Student: The target is a CBS domain-containing protein. Where does the binder, a nanobody, sit on it?

Target sequence: MAQHISEIMTADPITVEPRTTLSEVARLMRDEDFGEVLISDQDQLRGVVTDRDLVVRAMADARDVNSTYAQDVCSSDVVTCAPDAEIDEAVRLMRENAVRRLPVVDGDELVGTVTIGDLALERDPHSALADVSSAEPNR

Starting nanobody: EVQLVESGGGLVQPGRSLTLSCAASGFTFRFYYMGWYRQAPGKQRELVAAIFSTRPIKADSVKGRFTISRDNAKNSIYLQMNSLRPEDTALYYCAAVDMLRTGESYWGQGTQVTVSS

In silico complex, binder last:
């Protein structure tokens, strides 16, 4: 039975560099079926870009997706957890902050990610919560 | 040629509902970010709701009242507007954006929604 996030997290998370274009971010979101992408600079977490950021900030402002960068539209105030955090702490963070994915940060270094689905399977592998976590996110 | 044709606007009383439709042609529909924007007189155009693939994105101002959906078989998106208020009065535009490649935007001509007693 896993007790800490490092035991269940995805190591080597998929990230983009700060000067990655929005069109490249959009392609990554499509190819990986993610609603968000982490921005990392030399293994340091710099922010997150969501599909909402692409629509609200880039599209509404009529920005050129091939000359606007992830760093220009991202949120830098990202909720994270430590690799030695307990499963219950991560669940609480996700609920309190209404997020379905947490970057795992050790000091300043991004070392992985954990999803609500990862946590649900670990706590109750047969629950409807695990099924819901694999479905399309709701608002 | 890319075409976006909105329909379903009209005059409705406050508290009522209305469904807008946007039919698209001239591009590979499922690969575009699609959305609804609105512009009231004297105001800037604002995002109402958007969708890419099956993931809806909503503006905070309409959260809980409006729902966007998409039907790839009909090359259409829809906006279900519930609990309409006078401040929802605007010209509603359908938009499509080639976010994955060119960044080019395409706009319909708009459909008027008027919420008045």
């Amino acid at each position: 039975m896993a007790q800490h996030i490092s035991e269940i997290m995805t190591a080597d998370p998929i990230t983009v560099e700060p000067r990655t274009t929005l069109s490249e971010v959009a392609r990554l979101m499509r190819d990986e079926d993610f609603g968000e992408v982490l921005i990392s600079d030399q293994d340091q977490l710099r922010g997150v870009v969501t599909d909402r950021d692409l629509v609200v900030r880039a599209m509404a402002d009529a920005r050129d997706v091939n000359s606007t960068y992830a760093q220009d539209v991202c949120s830098s105030d990202v909720v994270t957890c430590a690799p030695d955090a307990e499963i219950d702490e991560a669940v609480r963070l996700m609920r309190e902050n209404a997020v379905r994915r947490l970057p795992v940060v050790d000091g300043d270094e991004l070392v992985g990610t954990v999803t609500i689905g990862d946590l649900a399977l670990e706590r109750d592998p047969h629950s409807a919560l695990a099924d819901v976590s694999s479905a399309e996110p709701n608002r | 040629e890319v075409q976006l044709v909105e329909s379903g606007g009209g005059l409705v009383q406050p508290g009522r509902s209305l469904t807008l439709s946007c039919a698209a042609s001239g591009f590979t529909f499922r690969f575009y970010y699609m959305g609804w924007y609105r512009q009231a007189p004297g105001k800037q155009r604002e995002l109402v709701a958007a969708i890419f693939s099956t993931r809806p994105i909503k503006a905070d101002s309409v959260k809980g009242r409006f729902t966007i959906s998409r039907d790839n078989a009909k090359n259409s998106i829809y906006l279900q507007m519930n609990s309409l208020r006078p401040e929802d009065t605007a010209l509603y535009y359908c938009a499509a954006v080639d976010m994955l490649r060119t960044g080019e935007s395409y706009w319909g001509q708009g459909t008027q929604v008027t919420v008045s007693s």

Tutor: On a mostly helical surface, where the target's hydrophobic Ala26, Leu54, Val55 and Met59 lie alongside its charged Arg27, Arg30, Asp51 and Arg52. The structures and binding effects, however plausible, are computed rather than measured. Each variant is compared with the parent sequence, meaning the best design so far.

Student: Could you help me understand how the binder's Pro56Glu replacement affects recognition of the target?

Tutor: Predicted recognition suffers. Pro56, in CDR2, has no steady target contact, yet the variant has no reliable bound position. Contacts don't explain this; perhaps proline's rigidity shapes the loop.

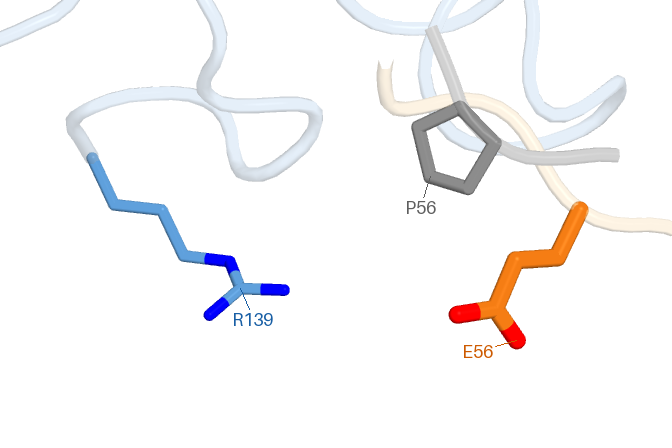
Pro56Glu near target Arg139, with the old side chain gray, the new one orange and the target blue. Each close-up shows one of several predicted models, with close polar atoms joined by dashes; the discussion ignores those that don't recur across predictions.

Student: Is Met99Pro likely to harm binding?

Tutor: Yes, harm is predicted. Met99, in CDR3, rests against target Ala26, Leu54, Met59 and Val65. With proline the docking becomes uncertain, probably because it reaches less far and constrains the backbone.

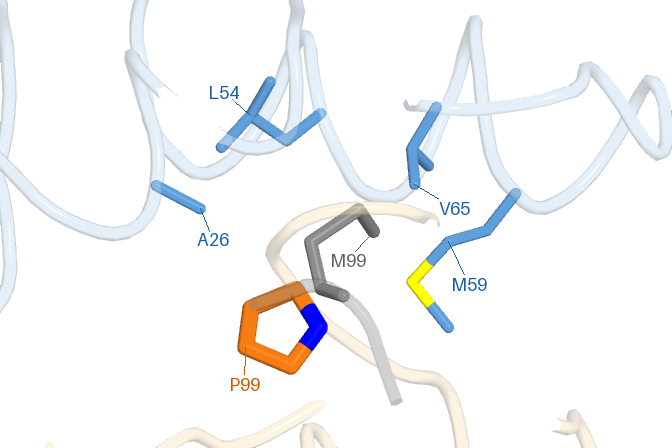
Met99Pro overlaid on the parent's pose, with target Ala26, Leu54, Met59 and Val65.

Student: Is Tyr33Ile + Phe52Tyr + Met99Phe predicted to bind more strongly?

Tutor: No, more weakly, with no convincing placement. Besides Met99, this alters CDR1's Tyr33, which covers target Val55 and Met59, and CDR2's Phe52, which meets target Arg30. The blame can't be divided.

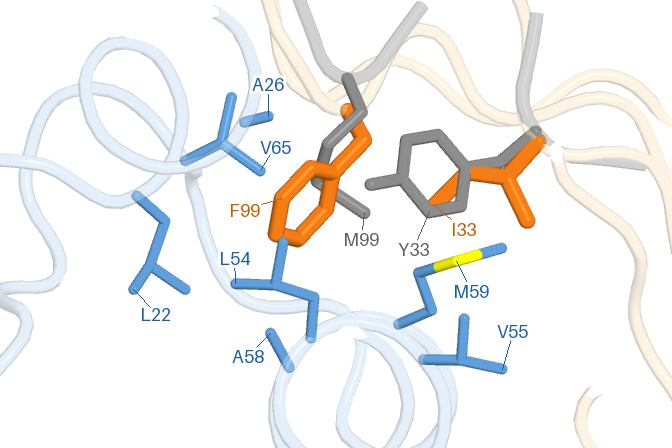
Met99Phe and Tyr33Ile overlaid on the parent's pose, with target residues including Leu54, Val55 and Met59.

Student: What does Gly103Ile do to recognition?

Tutor: Recognition is predicted to suffer. Gly103, in CDR3, only grazes target Val65, and the variant doesn't dock reliably. The loop may need glycine's flexibility or small size.

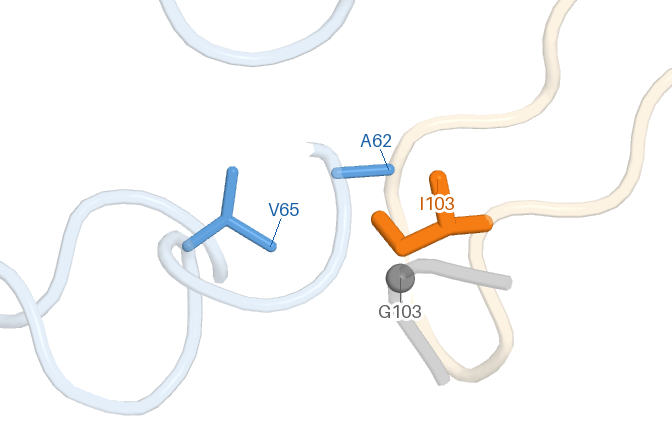
Gly103Ile with target Ala62 and Val65.

Student: Would Thr102Leu be harmful?

Tutor: Yes, that is the prediction. Thr102 lightly brushes target Val65 and Asn66, and leucine leaves the complex uncertain. A small polar residue may suit this edge better, though such faint contacts explain little.

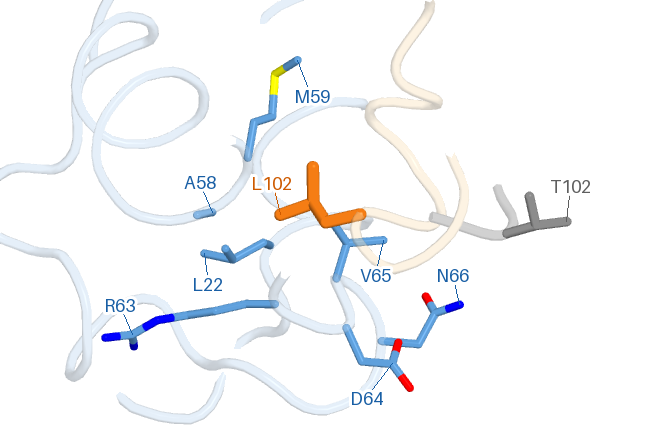
Thr102Leu overlaid on the parent's pose, with target residues including Val65 and Asn66.

Student: Is Arg55Ser expected to bind more strongly?

Tutor: No, more weakly. The binder's Arg55, in CDR2, forms a salt bridge with target Asp51. Short, neutral serine cannot replace that pairing, which probably explains why no dependable pose emerges.

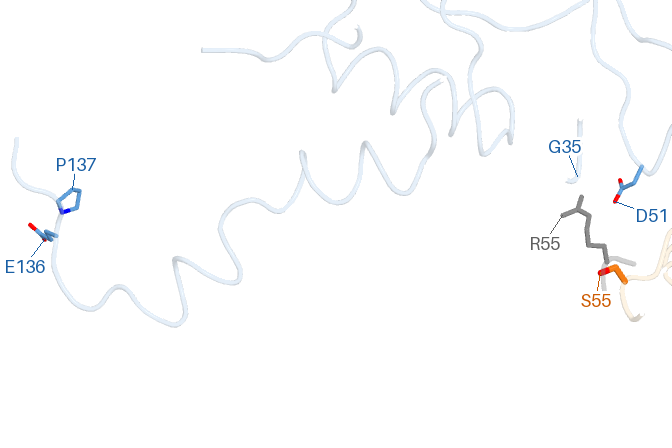
Arg55Ser with target Gly35, Asp51, Glu136 and Pro137.

Student: How does Ser53Leu affect recognition?

Tutor: Predicted recognition improves greatly. Ser53, in CDR2, has no steady partner, whereas leucine lies against target Met29 and Arg30, plausibly burying their nonpolar portions. Elsewhere, binder Phe52 trades target Arg30 for Met29. In the framework, Tyr37 gains a hydrogen bond to the backbone of target Met59, Leu47 reaches target Ala60, and Ala50 loses target Val55. This becomes the parent sequence.

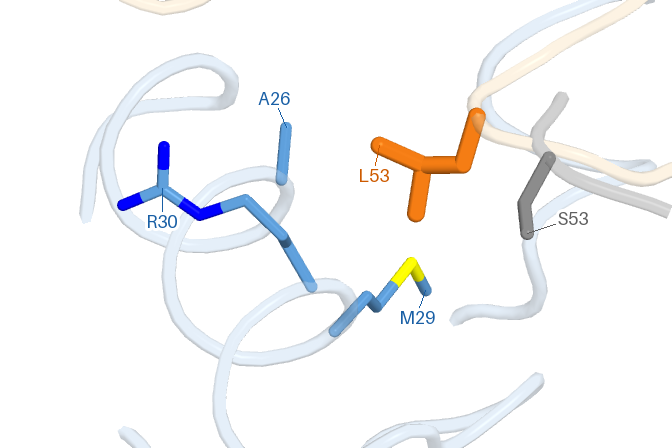
Ser53Leu with target Ala26, Met29 and Arg30.

Student: Is Arg101Tyr likely to be harmful?

Tutor: No, it is predicted to help, and it is carried forward. In this parent, CDR3's Arg101 only skims target Asn66. Tyrosine leans on target Arg27, hydrogen-bonds to Arg30 and makes a backbone hydrogen bond to Asn66, although binder Met99 loses target Ala26 and Val65. Removing a positive charge near two target arginines may also help.

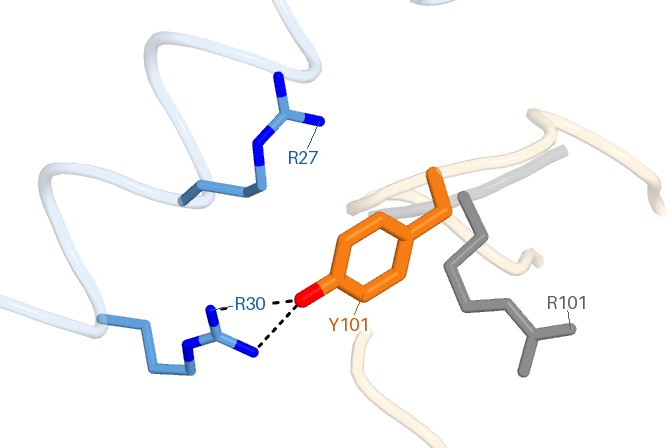
Arg101Tyr with target Arg27 and Arg30.

Student: Is Lys58Glu predicted to bind more strongly?

Tutor: No, it appears comparable, so the parent sequence stays. Either residue at this CDR2 position makes a backbone hydrogen bond to target Arg52, which may be why reversing the charge matters little.

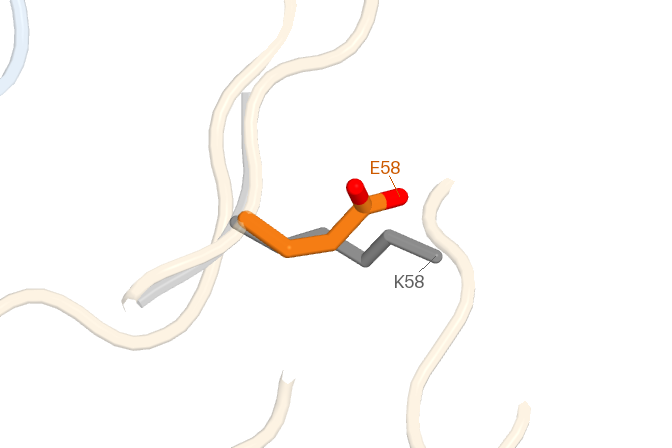
Lys58Glu, with no target residue near enough to draw.

Student: I wonder how Tyr32Gln + Phe52Met + Arg55His affects recognition.

Tutor: Predicted recognition suffers badly, with no trustworthy pose. Binder Tyr32 hardly meets target Arg30, but Phe52 now nestles among target Ala26, Met29, Asp51, Leu54 and Val55, while binder Arg55 pairs with Asp51. Losing that phenyl ring or the salt bridge could be costly, but neither is isolated here.

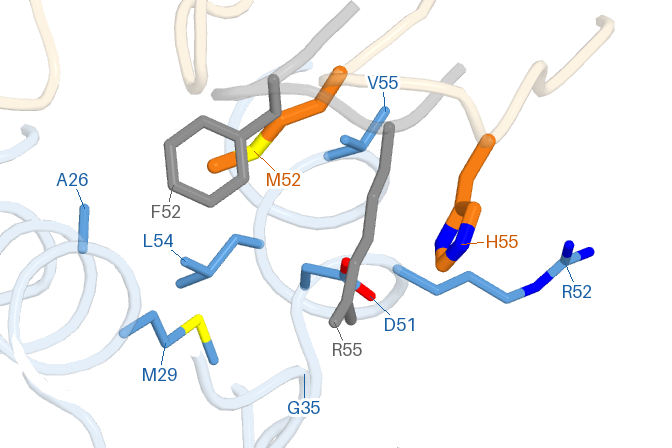
Phe52Met and Arg55His with target residues including Met29, Asp51 and Leu54.

Student: Is Tyr33Thr likely to hurt binding?

Tutor: No, it is predicted to be neutral, and it isn't kept. Threonine retains target Met59 but loses Val55. Binder Tyr37 and Val97 gain packing against Met59, and Arg55 against target Gly35, while Leu53 loses target Met29 and Thr102 loses a backbone hydrogen bond to target Asn66. These shifts may cancel out.

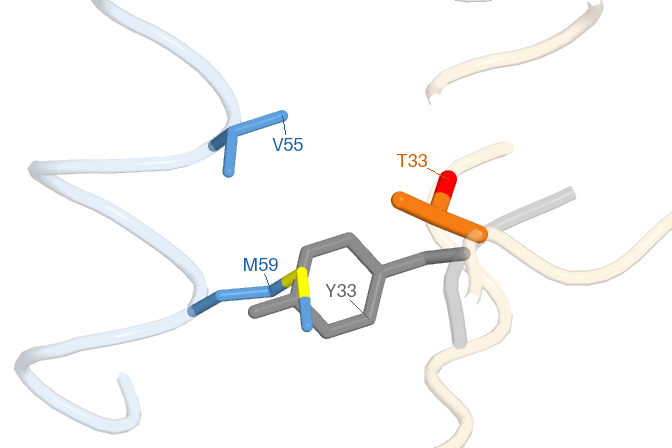
Tyr33Thr with target Val55 and Met59.

Student: Is Lys58Asp + Met99Ile + Leu100Phe predicted to bind more strongly?

Tutor: Yes, it appears to, and it becomes the parent sequence. The target partners are unchanged: Asp58 keeps the backbone hydrogen bond to Arg52, Ile99 touches Leu54 and Met59, and Phe100 covers Ala26, Arg27 and Arg30, retaining a backbone hydrogen bond to Arg27. The new shapes may fit more snugly, but the contacts don't explain the gain, and no single replacement can be credited.

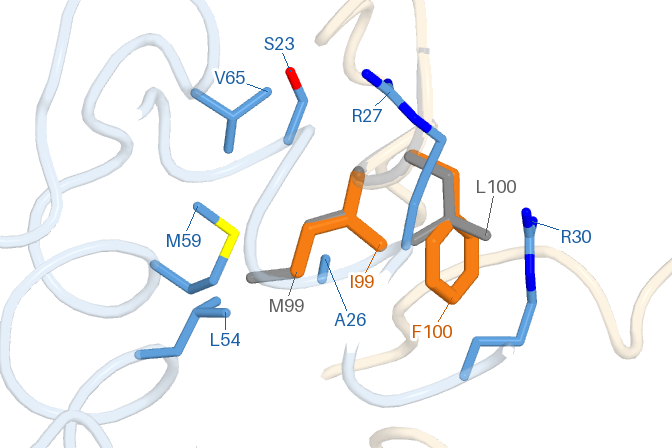
Leu100Phe and Met99Ile with target residues including Ala26, Arg27, Arg30, Leu54 and Met59.

Student: What is the effect of Gly103Leu on recognition?

Tutor: Predicted recognition suffers severely. Glycine just brushes target Val65 and Asn66, and leucine leaves the docking unresolved. As with isoleucine, the loop seems not to accommodate bulk here.

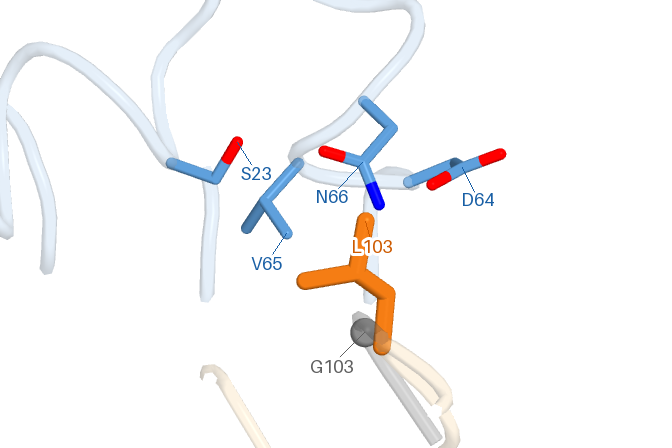
Gly103Leu overlaid on the parent's pose, with target Ser23, Asp64, Val65 and Asn66.

Student: Is Leu53Glu likely to be harmful?

Tutor: Yes, it is predicted to be very harmful. Leucine's packing against target Met29 and Arg30 gives way to an uncertain complex. Glutamate could in principle pair with arginine, but leucine outranks both it and serine, suggesting that hydrophobic contact matters more.

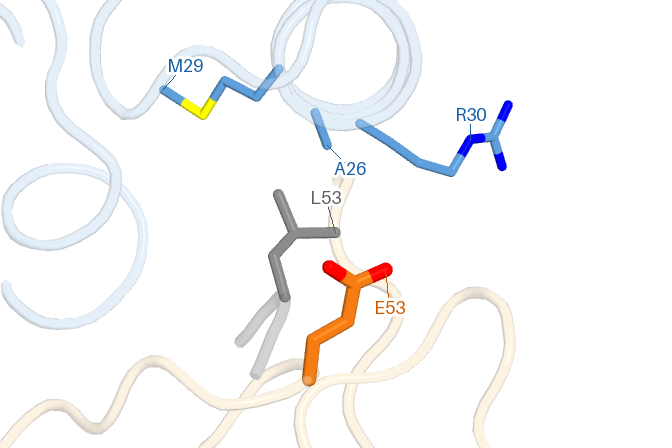
Leu53Glu overlaid on the parent's pose, with target Ala26, Met29 and Arg30.

Student: Is Ile57Met + Asp98Asn + Tyr101Leu expected to bind more strongly?

Tutor: No, far more weakly, without a credible placement. In the parent, Ile57 contacts target Arg52 and Val55, Asp98 scarcely reaches target Val65, and Tyr101 engages target Arg27, Arg30 and Asn66. Leucine's side chain cannot hydrogen-bond to Arg30, but any of the three replacements could contribute.

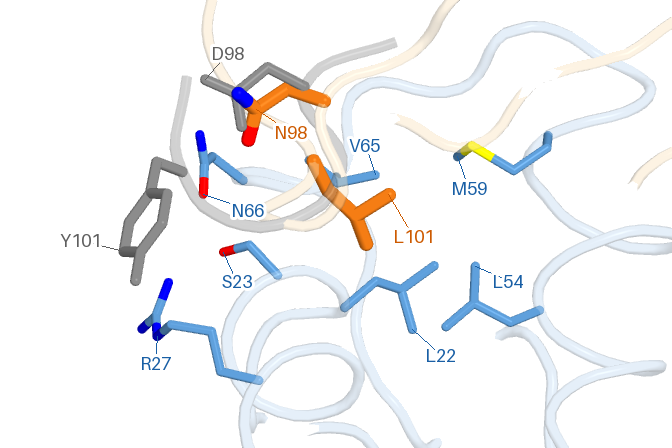
Tyr101Leu and Asp98Asn overlaid on the parent's pose, with target residues including Arg27, Val65 and Asn66.

Student: Which design ranks best overall?

Tutor: The one carrying Ser53Leu + Lys58Asp + Met99Ile + Leu100Phe + Arg101Tyr. It is predicted to be far better than the start, with a confidently modelled interface.

Its sequence: EVQLVESGGGLVQPGRSLTLSCAASGFTFRFYYMGWYRQAPGKQRELVAAIFLTRPIDADSVKGRFTISRDNAKNSIYLQMNSLRPEDTALYYCAAVDIFYTGESYWGQGTQVTVSS

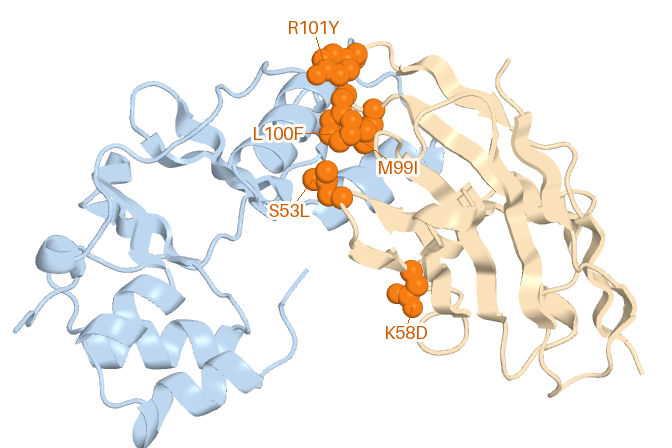
The whole final complex, target pale blue and binder pale orange, with side chains that differ from the start as orange spheres.

Student: So what does this target want from a binder?

Tutor: The predictions favor hydrophobic cover for its helices, supported by polar contacts. On the binder, that means leucine at 53 against target Met29 and Arg30, tyrosine at 101 against target Arg27 and Arg30, and arginine at 55 opposite target Asp51. The binder's aromatic Phe52 and Phe100 and aliphatic Ile57 and Ile99 add packing, and its Asp60 pairs with target Arg52, though their individual contributions remain unclear. Binder positions 33 and 58 tolerate some change.

The predictions argue against serine or glutamate at 53, serine at 55, glutamate in place of Pro56, proline at 99, and bulky hydrophobic side chains at 102 or 103.